Engineer: The binder, an antibody Fv, covers a largely helical surface of a SiaC family regulatory phosphoprotein domain-containing protein from Lishizhenia.

Target: MDNLFIQATAKSPAIELDSLTGNLKIKGRLIPEDSDKFWIPVQNWVENYAKQPAAKTSFVFDIEYMNITSSKYILNCLYALNEVFLKEQNIEVIWRFKEGDVDVKEIGEDFAFMVKIPFEFCPYSEVEFAMAM

Starting Fv: VH: EVQLQESGPSLVKPSQTLSLTCSVTGDSVDFLQWSWIRKFPGNKLEYMGYIYYKGKTYYHPSLKSRISITRDTSKNQYYLQLNSVTTEDTATYYCARGAFAYWGQGTSVTVSS VL: DIVLTQSPATLSVTPGDSVSLSCRASQSVSNRLHWYQQKSHESPRLLIKYASRLVSGIPSRFSGSGSGTDFTLSINSVETEDFGMYFCQQDYGDPPTFGGGTKLEIK

In silico complex, binder last:
């Protein structure tokens, strides 16, 4: 199946879904204006991938912000992959979130409990530097 | 705003089928988990089951032989069907979204001849 | 099934008192223990999730603590609107289960 790559915008994440390697990544601000138009192709891709997955799958979520509608589509993707995990146990999720962002962390923890796929929770801190010199 | 509302009969005879509807506004029943929970006389709560992704269901093992949870995404509703009821099924029935923050008002059902 | 035992069954207090409600699980539920309030003729309202996380919109006088098998809901300076039933609920094991409840009533 073809890979799916979508460049990030200020409101929508980068999508990097590689069927050959099983390296799946969603990065950035998960607040697309037309959530159905943005997410349906992504969910469809993941559902099709789950029919013939790579030998190992690593799904990385590197989240700056996420709205409620986006989280629902992400959960559907995880449910699709959960079917593969129950049979082959070759899927993992890496949930990256900004240190102190309780809301994003909690969404990931809820998802981890709703599926059997193992999650790794990776807080990150951003180094800011002075722009005025 | 998410709102859930139960509807159905308040009285059902033993051995009949209890059928309840949950009408949902402010959210789509095609996403997340949509649950049925009941509260018996004496304040005991029991989680009955839920419907989720692609119409898949989870049922409490003690109810598995007689429970059915289904949905109609075009009406944004989901349903409980409980077969072969007895007086032990007398309870207040709630629909709830699986994030635990949204419950319906509850509907009282009495099973009596 | 994982049994949740709540104590006391009834707690009689005066507004302004601080109280603690106990929930003990028959086996570890990690932090998957949640607290609900239910007033007469109302549906349950989620207060605390994951043992200690206060739900948005719930007054800060409510707090939760514990992990594993022993959990506590605390109410600092009970207000008149706080009277009613309190239930703990676990979703670590299948099926999810509820405690028998604690009734908080005016003395």
């Amino acid at each position: 199946m073809d890979n799916l790559f979508i460049q990030a915008t200020a409101k929508s994440p980068a999508i990097e879904l590689d069927s050959l390697t099983g390296n799946l990544k969603i990065k950035g601000r998960l607040i697309p204006e037309d959530s159905d138009k943005f997410w349906i192709p992504v969910q469809n891709w993941v559902e099709n991938y789950a029919k013939q997955p790579a030998a190992k799958t690593s799904f990385v979520f590197d989240i700056e912000y996420m709205n409620i509608t986006s989280s629902k589509y992400i959960l559907n993707c995880l449910y699709a992959l959960n079917e593969v995990f129950l049979k082959e146990q070759n899927i993992e999720v890496i949930w990256r979130f900004k240190e102190g962002d309780v809301d994003v962390k909690e969404i990931g923890e809820d998802f981890a409990f709703m599926v059997k796929i193992p999650f790794e929770f990776c807080p990150y801190s951003e180094v800011e530097f002075a722009m005025a010199m | 705003e998410v709102q859930l509302q139960e509807s159905g009969p308040s009285l059902v005879k033993p051995s009949q089928t209890l059928s309840l509807t949950c009408s949902v506004t402010g959210d789509s029943v095609d996403f997340l988990q949509w649950s049925w929970i009941r509260k018996f006389p004496g304040n005991k709560l029991e989680y009955m089951g839920y419907i989720y992704y692609k119409g898949k269901t989870y049922y409490h093992p003690s109810l598995k032989s007689r429970i059915s949870i289904t949905r109609d995404t075009s009406k944004n509703q989901y349903y409980l069907q409980l077969n072969s009821v007895t007086t032990e099924d007398t309870a207040t029935y709630y629909c709830a979204r699986g994030a635990f923050a949204y419950w319906g008002q509850g509907t009282s059902v009495t099973v009596s001849s | 099934d994982i049994v949740l035992t709540q104590s006391p069954a009834t707690l009689s207090v005066t507004p302004g008192d601080s109280v603690s409600l106990s929930c003990r699980a028959s086996q570890s539920v990690s932090n998957r223990l949640h607290w609900y309030q239910q007033k007469s003729h109302e549906s349950p309202r989620l207060l605390i999730k994951y043992a200690s996380r206060l739900v948005s919109g719930i007054p800060s006088r409510f707090s939760g603590s514990g992990s594993g098998t022993d959990f506590t809901l605390s109410i600092n300076s009970v207000e008149t609107e706080d009277f009613g039933m309190y239930f703990c609920q676990q979703d670590y094991g299948d099926p999810p289960t509820f405690g028998g409840g604690t009734k908080l009533e005016i003395k």

What holds the two together?

Analyst: All structures and outcomes here are computed predictions, presumably reasonable guesses rather than measured results. Numbering is sequential along each chain; H: and L: mark the binder's heavy and light chains, and target residues have no prefix. The heavy chain lies against K72, N76 and Y79 and forms salt bridges with E47 and E83. The light chain meets F113 and the acidic E106, E109 and D110.

Engineer: Take H:Y53→W, L:R32→Y and L:R53→W together. What do the original residues touch?

Analyst: H:Y53 in CDR-H2 hydrogen-bonds to E47 and rests on N76, Y79 and A80. L:R32 in CDR-L1 leans on F113, and L:R53 in CDR-L2 pairs with E106 and E109. The variant ranks far lower, with no reliable pose. Lost charge pairing may contribute, but the swaps can't be separated.

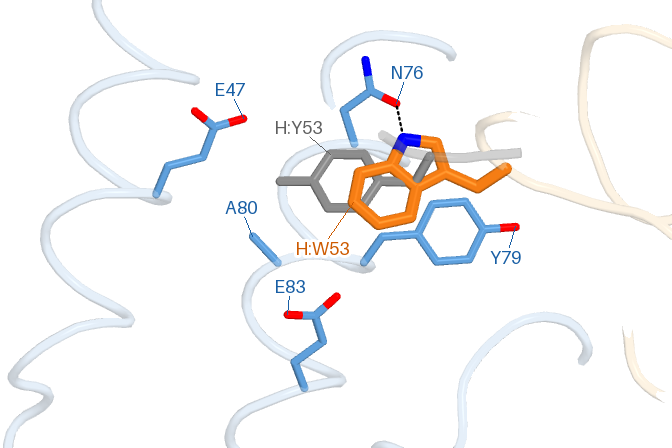
H:Y53→W near E47, N76, Y79, A80 and E83, with the old side chain gray, the new one orange and target residues blue. The close-ups each come from a single predicted structure, whose polar contacts are dashed; the text follows the consensus of the predictions, so the two can differ.

Engineer: What about H:F31→N alone?

Analyst: This CDR-H1 ring lies against K72, Y73 and N76. The swap is predicted to be harmful, and the binder's placement becomes uncertain. The starting pose may rely on packing that a small amide can't supply.

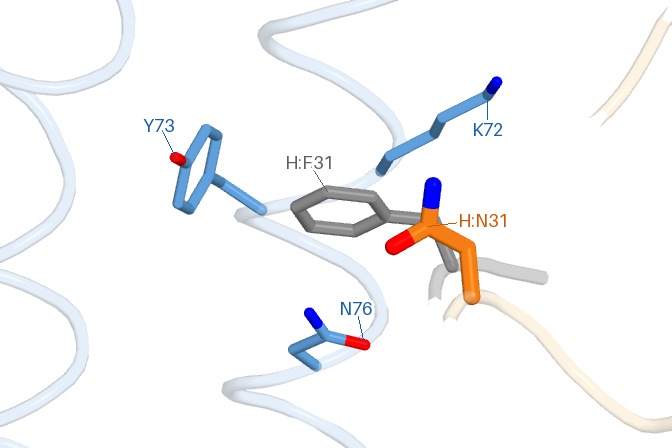
H:F31→N beside K72, Y73 and N76.

Engineer: And H:F31→E, replacing that same ring beside K72?

Analyst: It comes out behind the starting design in the prediction, again without a dependable pose. Glutamate could in principle pair with the lysine, but that possibility doesn't seem to replace the ring's packing.

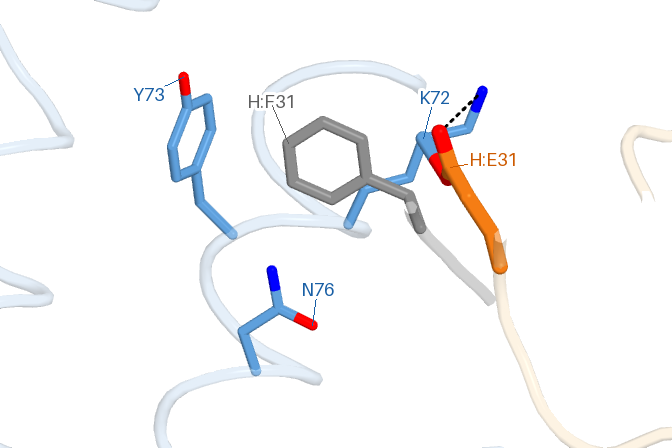
H:F31→E beside K72, Y73 and N76.

Engineer: How do H:Y53→D, L:R32→Y and L:K49→I fare?

Analyst: They replace the tyrosine bonded to E47, the arginine on F113 and a framework lysine paired with E106. The calculation strongly disfavors them and settles on no pose. Putting an acid near E47 and removing a salt bridge are both plausible costs.

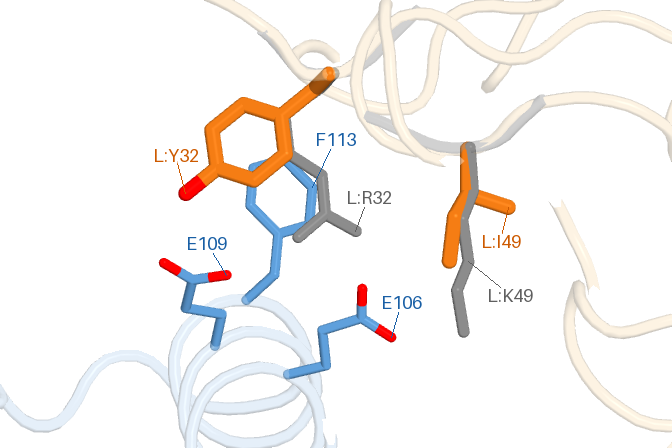
L:R32→Y and L:K49→I laid onto the earlier design's pose, near E106, E109 and F113.

Engineer: Suppose we combine H:Y52→W and H:Y53→K.

Analyst: Both tyrosines contact Y79, and H:Y53 also reaches E47, N76 and A80. The pair is predicted to bind much worse. With no trustworthy pose, I can only suggest that changing both neighbors disturbs the fit around Y79.

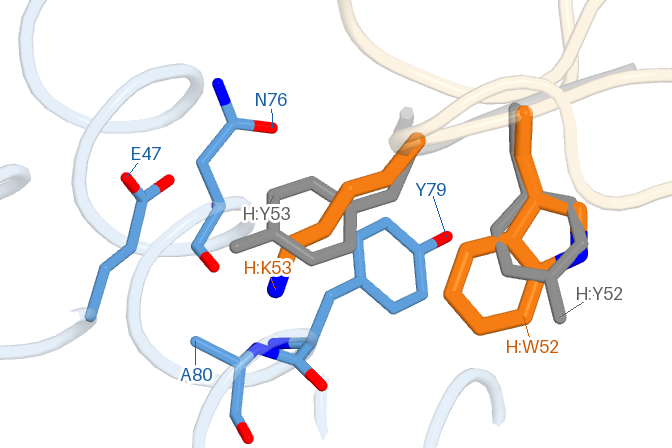
H:Y52→W and H:Y53→K laid onto the earlier design's pose, near E47, N76, Y79 and A80.

Engineer: What happens with L:R32→F and L:K49→N?

Analyst: The arginine touches F113 and the lysine pairs with E106. This variant falls far behind in the prediction, its position unresolved. Removing positive charge beside an acidic patch may be responsible. The starting design remains the incumbent.

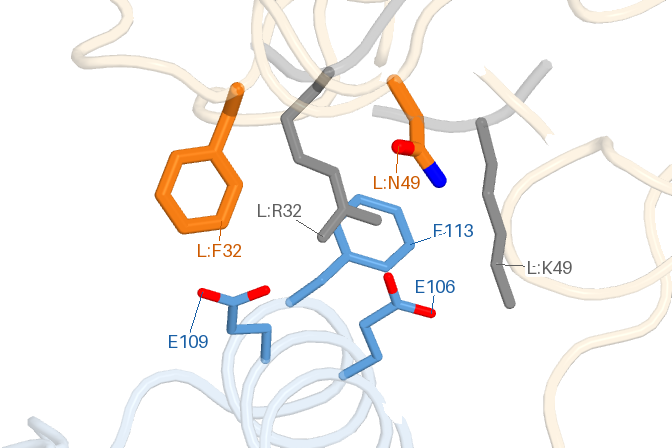
L:R32→F and L:K49→N near E106, E109 and F113.

Engineer: Consider H:F100→L with L:D91→N.

Analyst: H:F100 in CDR-H3 has no consistent target contact, while L:D91 in CDR-L3 sits against F113. The pair ranks far higher and becomes the incumbent. H:L100 now packs against F113. L:N91 touches that ring too, hydrogen-bonds to the F113 backbone and uses its own backbone to bond with K116. Nearby, L:R32 moves from F113 to K116 and the I117 backbone, and L:K49 releases E106.

A neutral amide probably suits this spot because, unlike a carboxylate, it can donate a hydrogen bond and is less costly to bury. Leucine may also fit better beside F113, so neither swap gets sole credit.

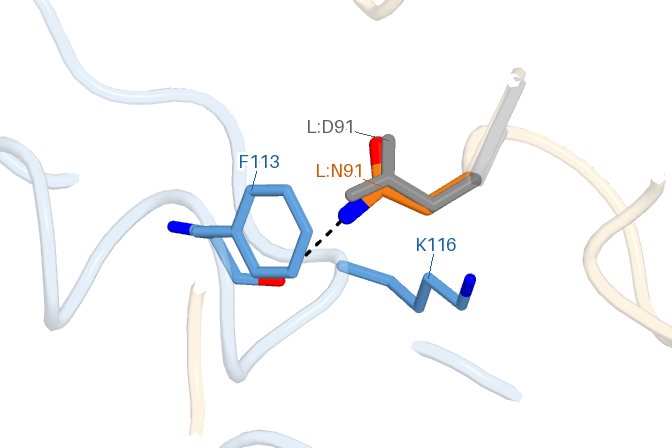
L:D91→N near F113 and K116, with the old binder laid onto the new pose.

Engineer: On that incumbent, what does L:Y50→F do?

Analyst: This CDR-L2 tyrosine covers A112 and F113 and hydrogen-bonds to the backbone of E109, A112 and F113. The swap is favored by the calculation and is carried forward. Phenylalanine keeps the packing, while L:R32 trades the I117 backbone for that of F113. The hydroxyl seems dispensable, and removing it may let the arginine take over some of its bonding.

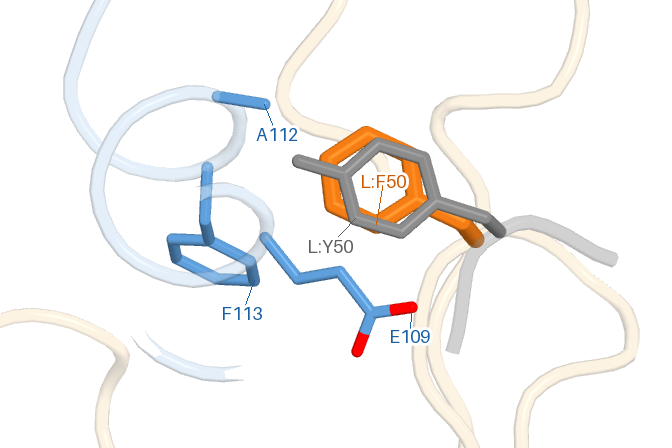
L:Y50→F beside E109, A112 and F113.

Engineer: And H:Y53→W by itself?

Analyst: The tyrosine still bonds to E47 and covers N76, Y79 and A80. The swap is predicted to be harmless, with no real gain, so the incumbent stays. Tryptophan loses the E47 bond but extends the packing to E83, which may be an even trade.

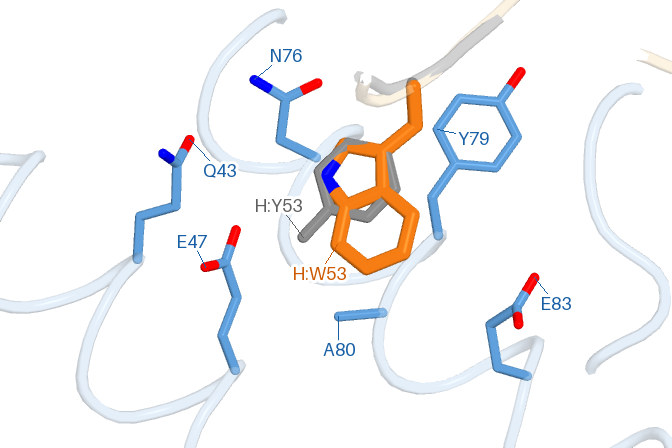
H:Y53→W among Q43, E47, N76, Y79, A80 and E83.

Engineer: What does H:F31→N do in this background?

Analyst: Here the ring touches only K72. The variant ranks level with the incumbent and isn't kept. Asparagine also rests on K72. This swap ranks lower on the starting design, and probably costs little now because the ring has less packing to lose.

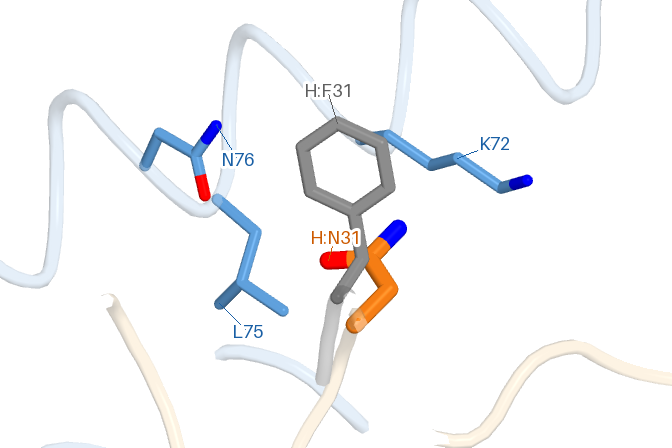
H:F31→N near K72, L75 and N76.

Engineer: How about H:Y53→Q with H:G98→W?

Analyst: The tyrosine spans E47, N76, Y79 and A80, and the CDR-H3 glycine only grazes F113 and M114. The variant is predicted to bind worse. H:W98 packs on F113 and M114 and bonds to the F113 backbone, while H:Q53 shifts to L75, Y79 and the K72 backbone. However, L:R32 loses its F113 bond and L:K49 its salt bridge with D110, so the added bulk may displace useful contacts.

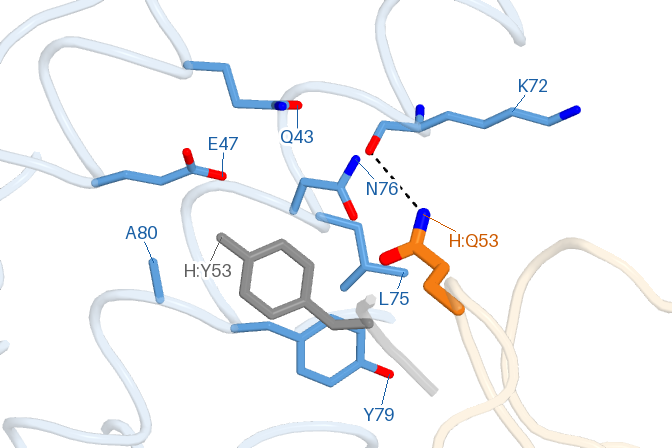
H:Y53→Q near Q43, E47, K72, L75, N76, Y79 and A80.

Engineer: Take H:L32→W, H:G55→D and H:A99→G.

Analyst: H:L32 in CDR-H1 touches M114, H:G55 in CDR-H2 has no lasting contact, and H:A99 in CDR-H3 meets D110 and F113. The variant comes out ahead in the prediction, and all three swaps enter the incumbent. H:W32 spreads across L75, F111 and M114, H:D55 stays off the target, and H:G99 just brushes F113 and M114. A large ring on that hydrophobic patch is an appealing explanation, though this variant doesn't isolate it.

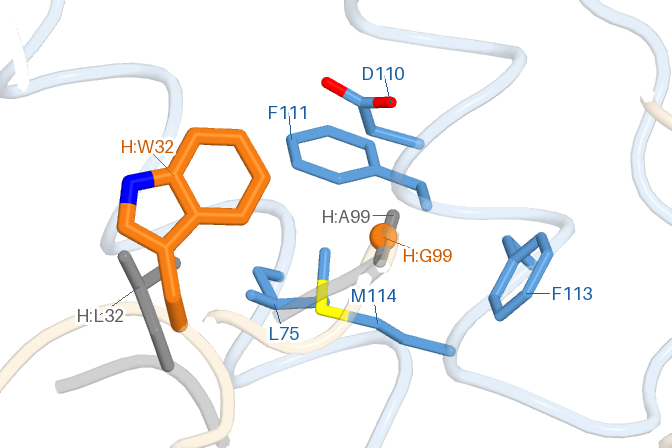
H:L32→W and H:A99→G near L75, D110, F111, F113 and M114.

Engineer: What if H:W32→L comes with H:D30→S?

Analyst: The tryptophan covers L75, F111 and M114, while H:D30 in CDR-H1 has no stable contact. The pair ranks lower. Leucine reaches only M114, serine gains no partner, and H:Y53 slips off A80. That fits a role for the larger side chain, although the serine could contribute.

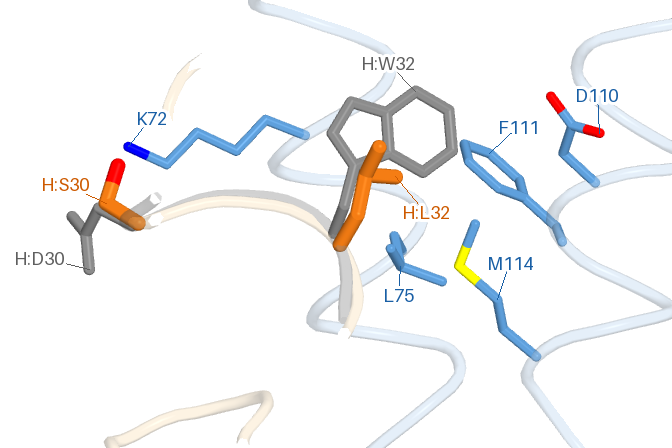
H:W32→L and H:D30→S near K72, L75, D110, F111 and M114.

Engineer: And H:Y52→F with L:F50→V?

Analyst: H:Y52 rests on Y79, and L:F50 on A112 and F113. The combination is predicted to be very harmful. H:F52 keeps its contact, but L:V50 no longer holds the target, and L:R32 loses the F113 backbone. Valine's short reach is the likelier cause.

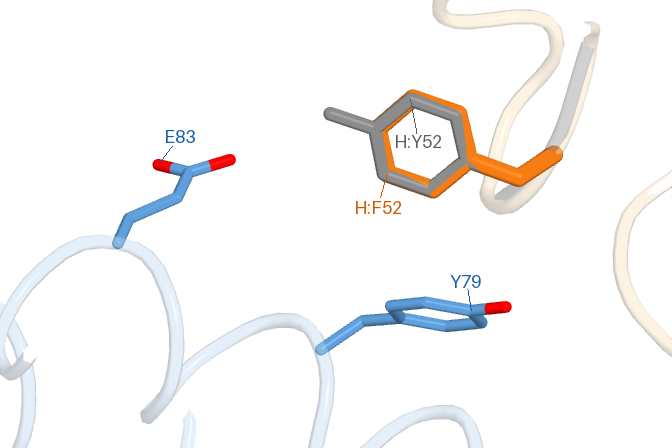
H:Y52→F beside Y79 and E83.

Engineer: What about H:D30→Y and L:G93→Q?

Analyst: The aspartate has no regular partner, and the CDR-L3 glycine only skims K116. The calculation disfavors the variant. Neither new side chain engages the target, so the contacts don't explain the drop.

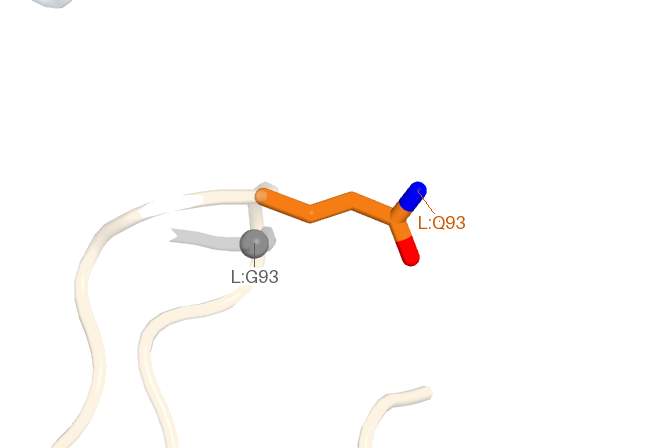
L:G93→Q, with no target residue close enough to be drawn.

Engineer: Consider L:R32→A, L:K49→A and L:F50→M.

Analyst: L:R32 bonds to the backbone of A112, F113 and V115 and lies along K116 despite their like charges. L:K49 pairs with E109 and D110, and L:F50 covers A112 and F113. The variant ranks far below the incumbent. L:A32 loses contact, L:A49 touches only F113, and L:M50 hardly reaches its site. Losing hydrogen bonds, salt bridges and ring packing together probably accounts for it.

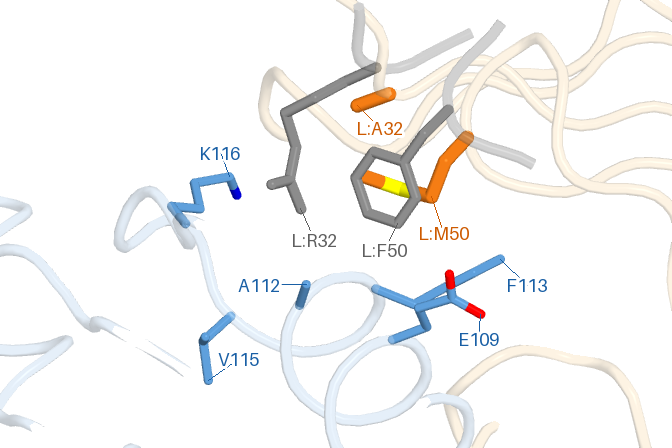
L:R32→A and L:F50→M near E109, A112, F113, V115 and K116.

Engineer: How do H:W32→R and H:Y53→H compare?

Analyst: They replace the tryptophan on L75, F111 and M114 and the tyrosine on E47, N76, Y79 and A80. The prediction is about even, so the incumbent stands. H:R32 retains only M114, H:H53 bonds to N76 and packs on N76 and Y79, and H:F31 gains F111. Those adjustments may compensate, so tryptophan doesn't look indispensable.

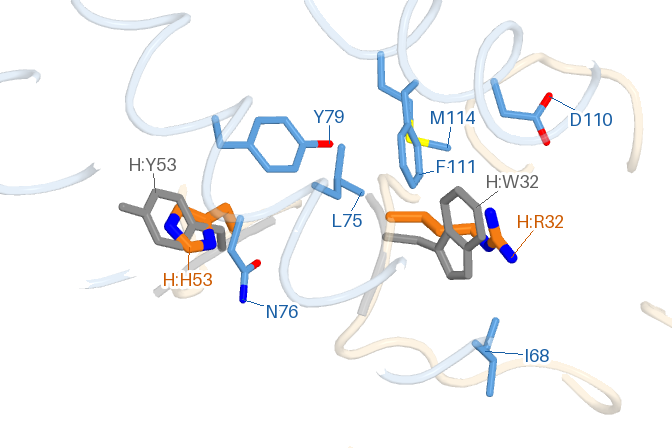
H:W32→R and H:Y53→H near I68, L75, N76, Y79, D110, F111 and M114.

Engineer: Which design is best overall?

Analyst: The one carrying H:L32→W, H:G55→D, H:A99→G, H:F100→L, L:Y50→F and L:D91→N. It ranks far above the start, with a confidently predicted interface.

Final Fv: VH: EVQLQESGPSLVKPSQTLSLTCSVTGDSVDFWQWSWIRKFPGNKLEYMGYIYYKDKTYYHPSLKSRISITRDTSKNQYYLQLNSVTTEDTATYYCARGGLAYWGQGTSVTVSS VL: DIVLTQSPATLSVTPGDSVSLSCRASQSVSNRLHWYQQKSHESPRLLIKFASRLVSGIPSRFSGSGSGTDFTLSINSVETEDFGMYFCQQNYGDPPTFGGGTKLEIK

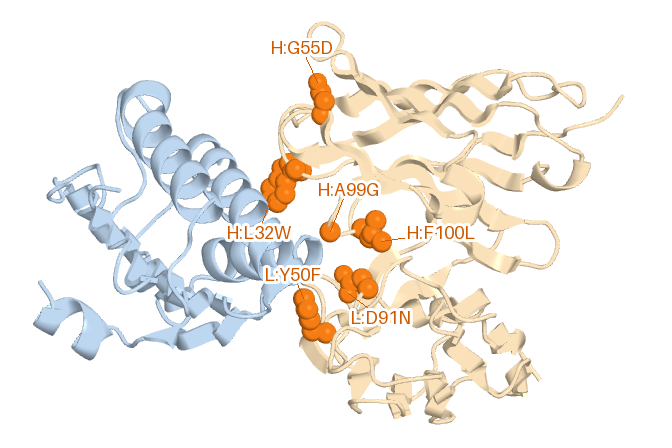
The final complex, with the target pale blue, the binder pale orange and side chains that differ from the start as orange spheres.

Engineer: So what does this target want from a binder?

Analyst: The predictions favor surrounding F113 with nonpolar side chains, H:L100 and an aromatic L:F50, while the neutral amide of L:N91 and the arginine L:R32 bond to the target's backbone. They favor positive charge facing E109 and D110, supplied by L:K49, L:R53 and H:R97. On the heavy-chain side, the best design keeps rings at H:52 and H:53 against Y79 and a large side chain at H:32 over L75, F111 and M114. The exact residue is less critical at H:32 and H:53, and at H:31 once the F113 contacts are in place.

Judging mostly from combined swaps, the predictions argue against an acid at L:91, valine or methionine at L:50, bulk at H:98, and stripping the positive charges from L:32 and L:49.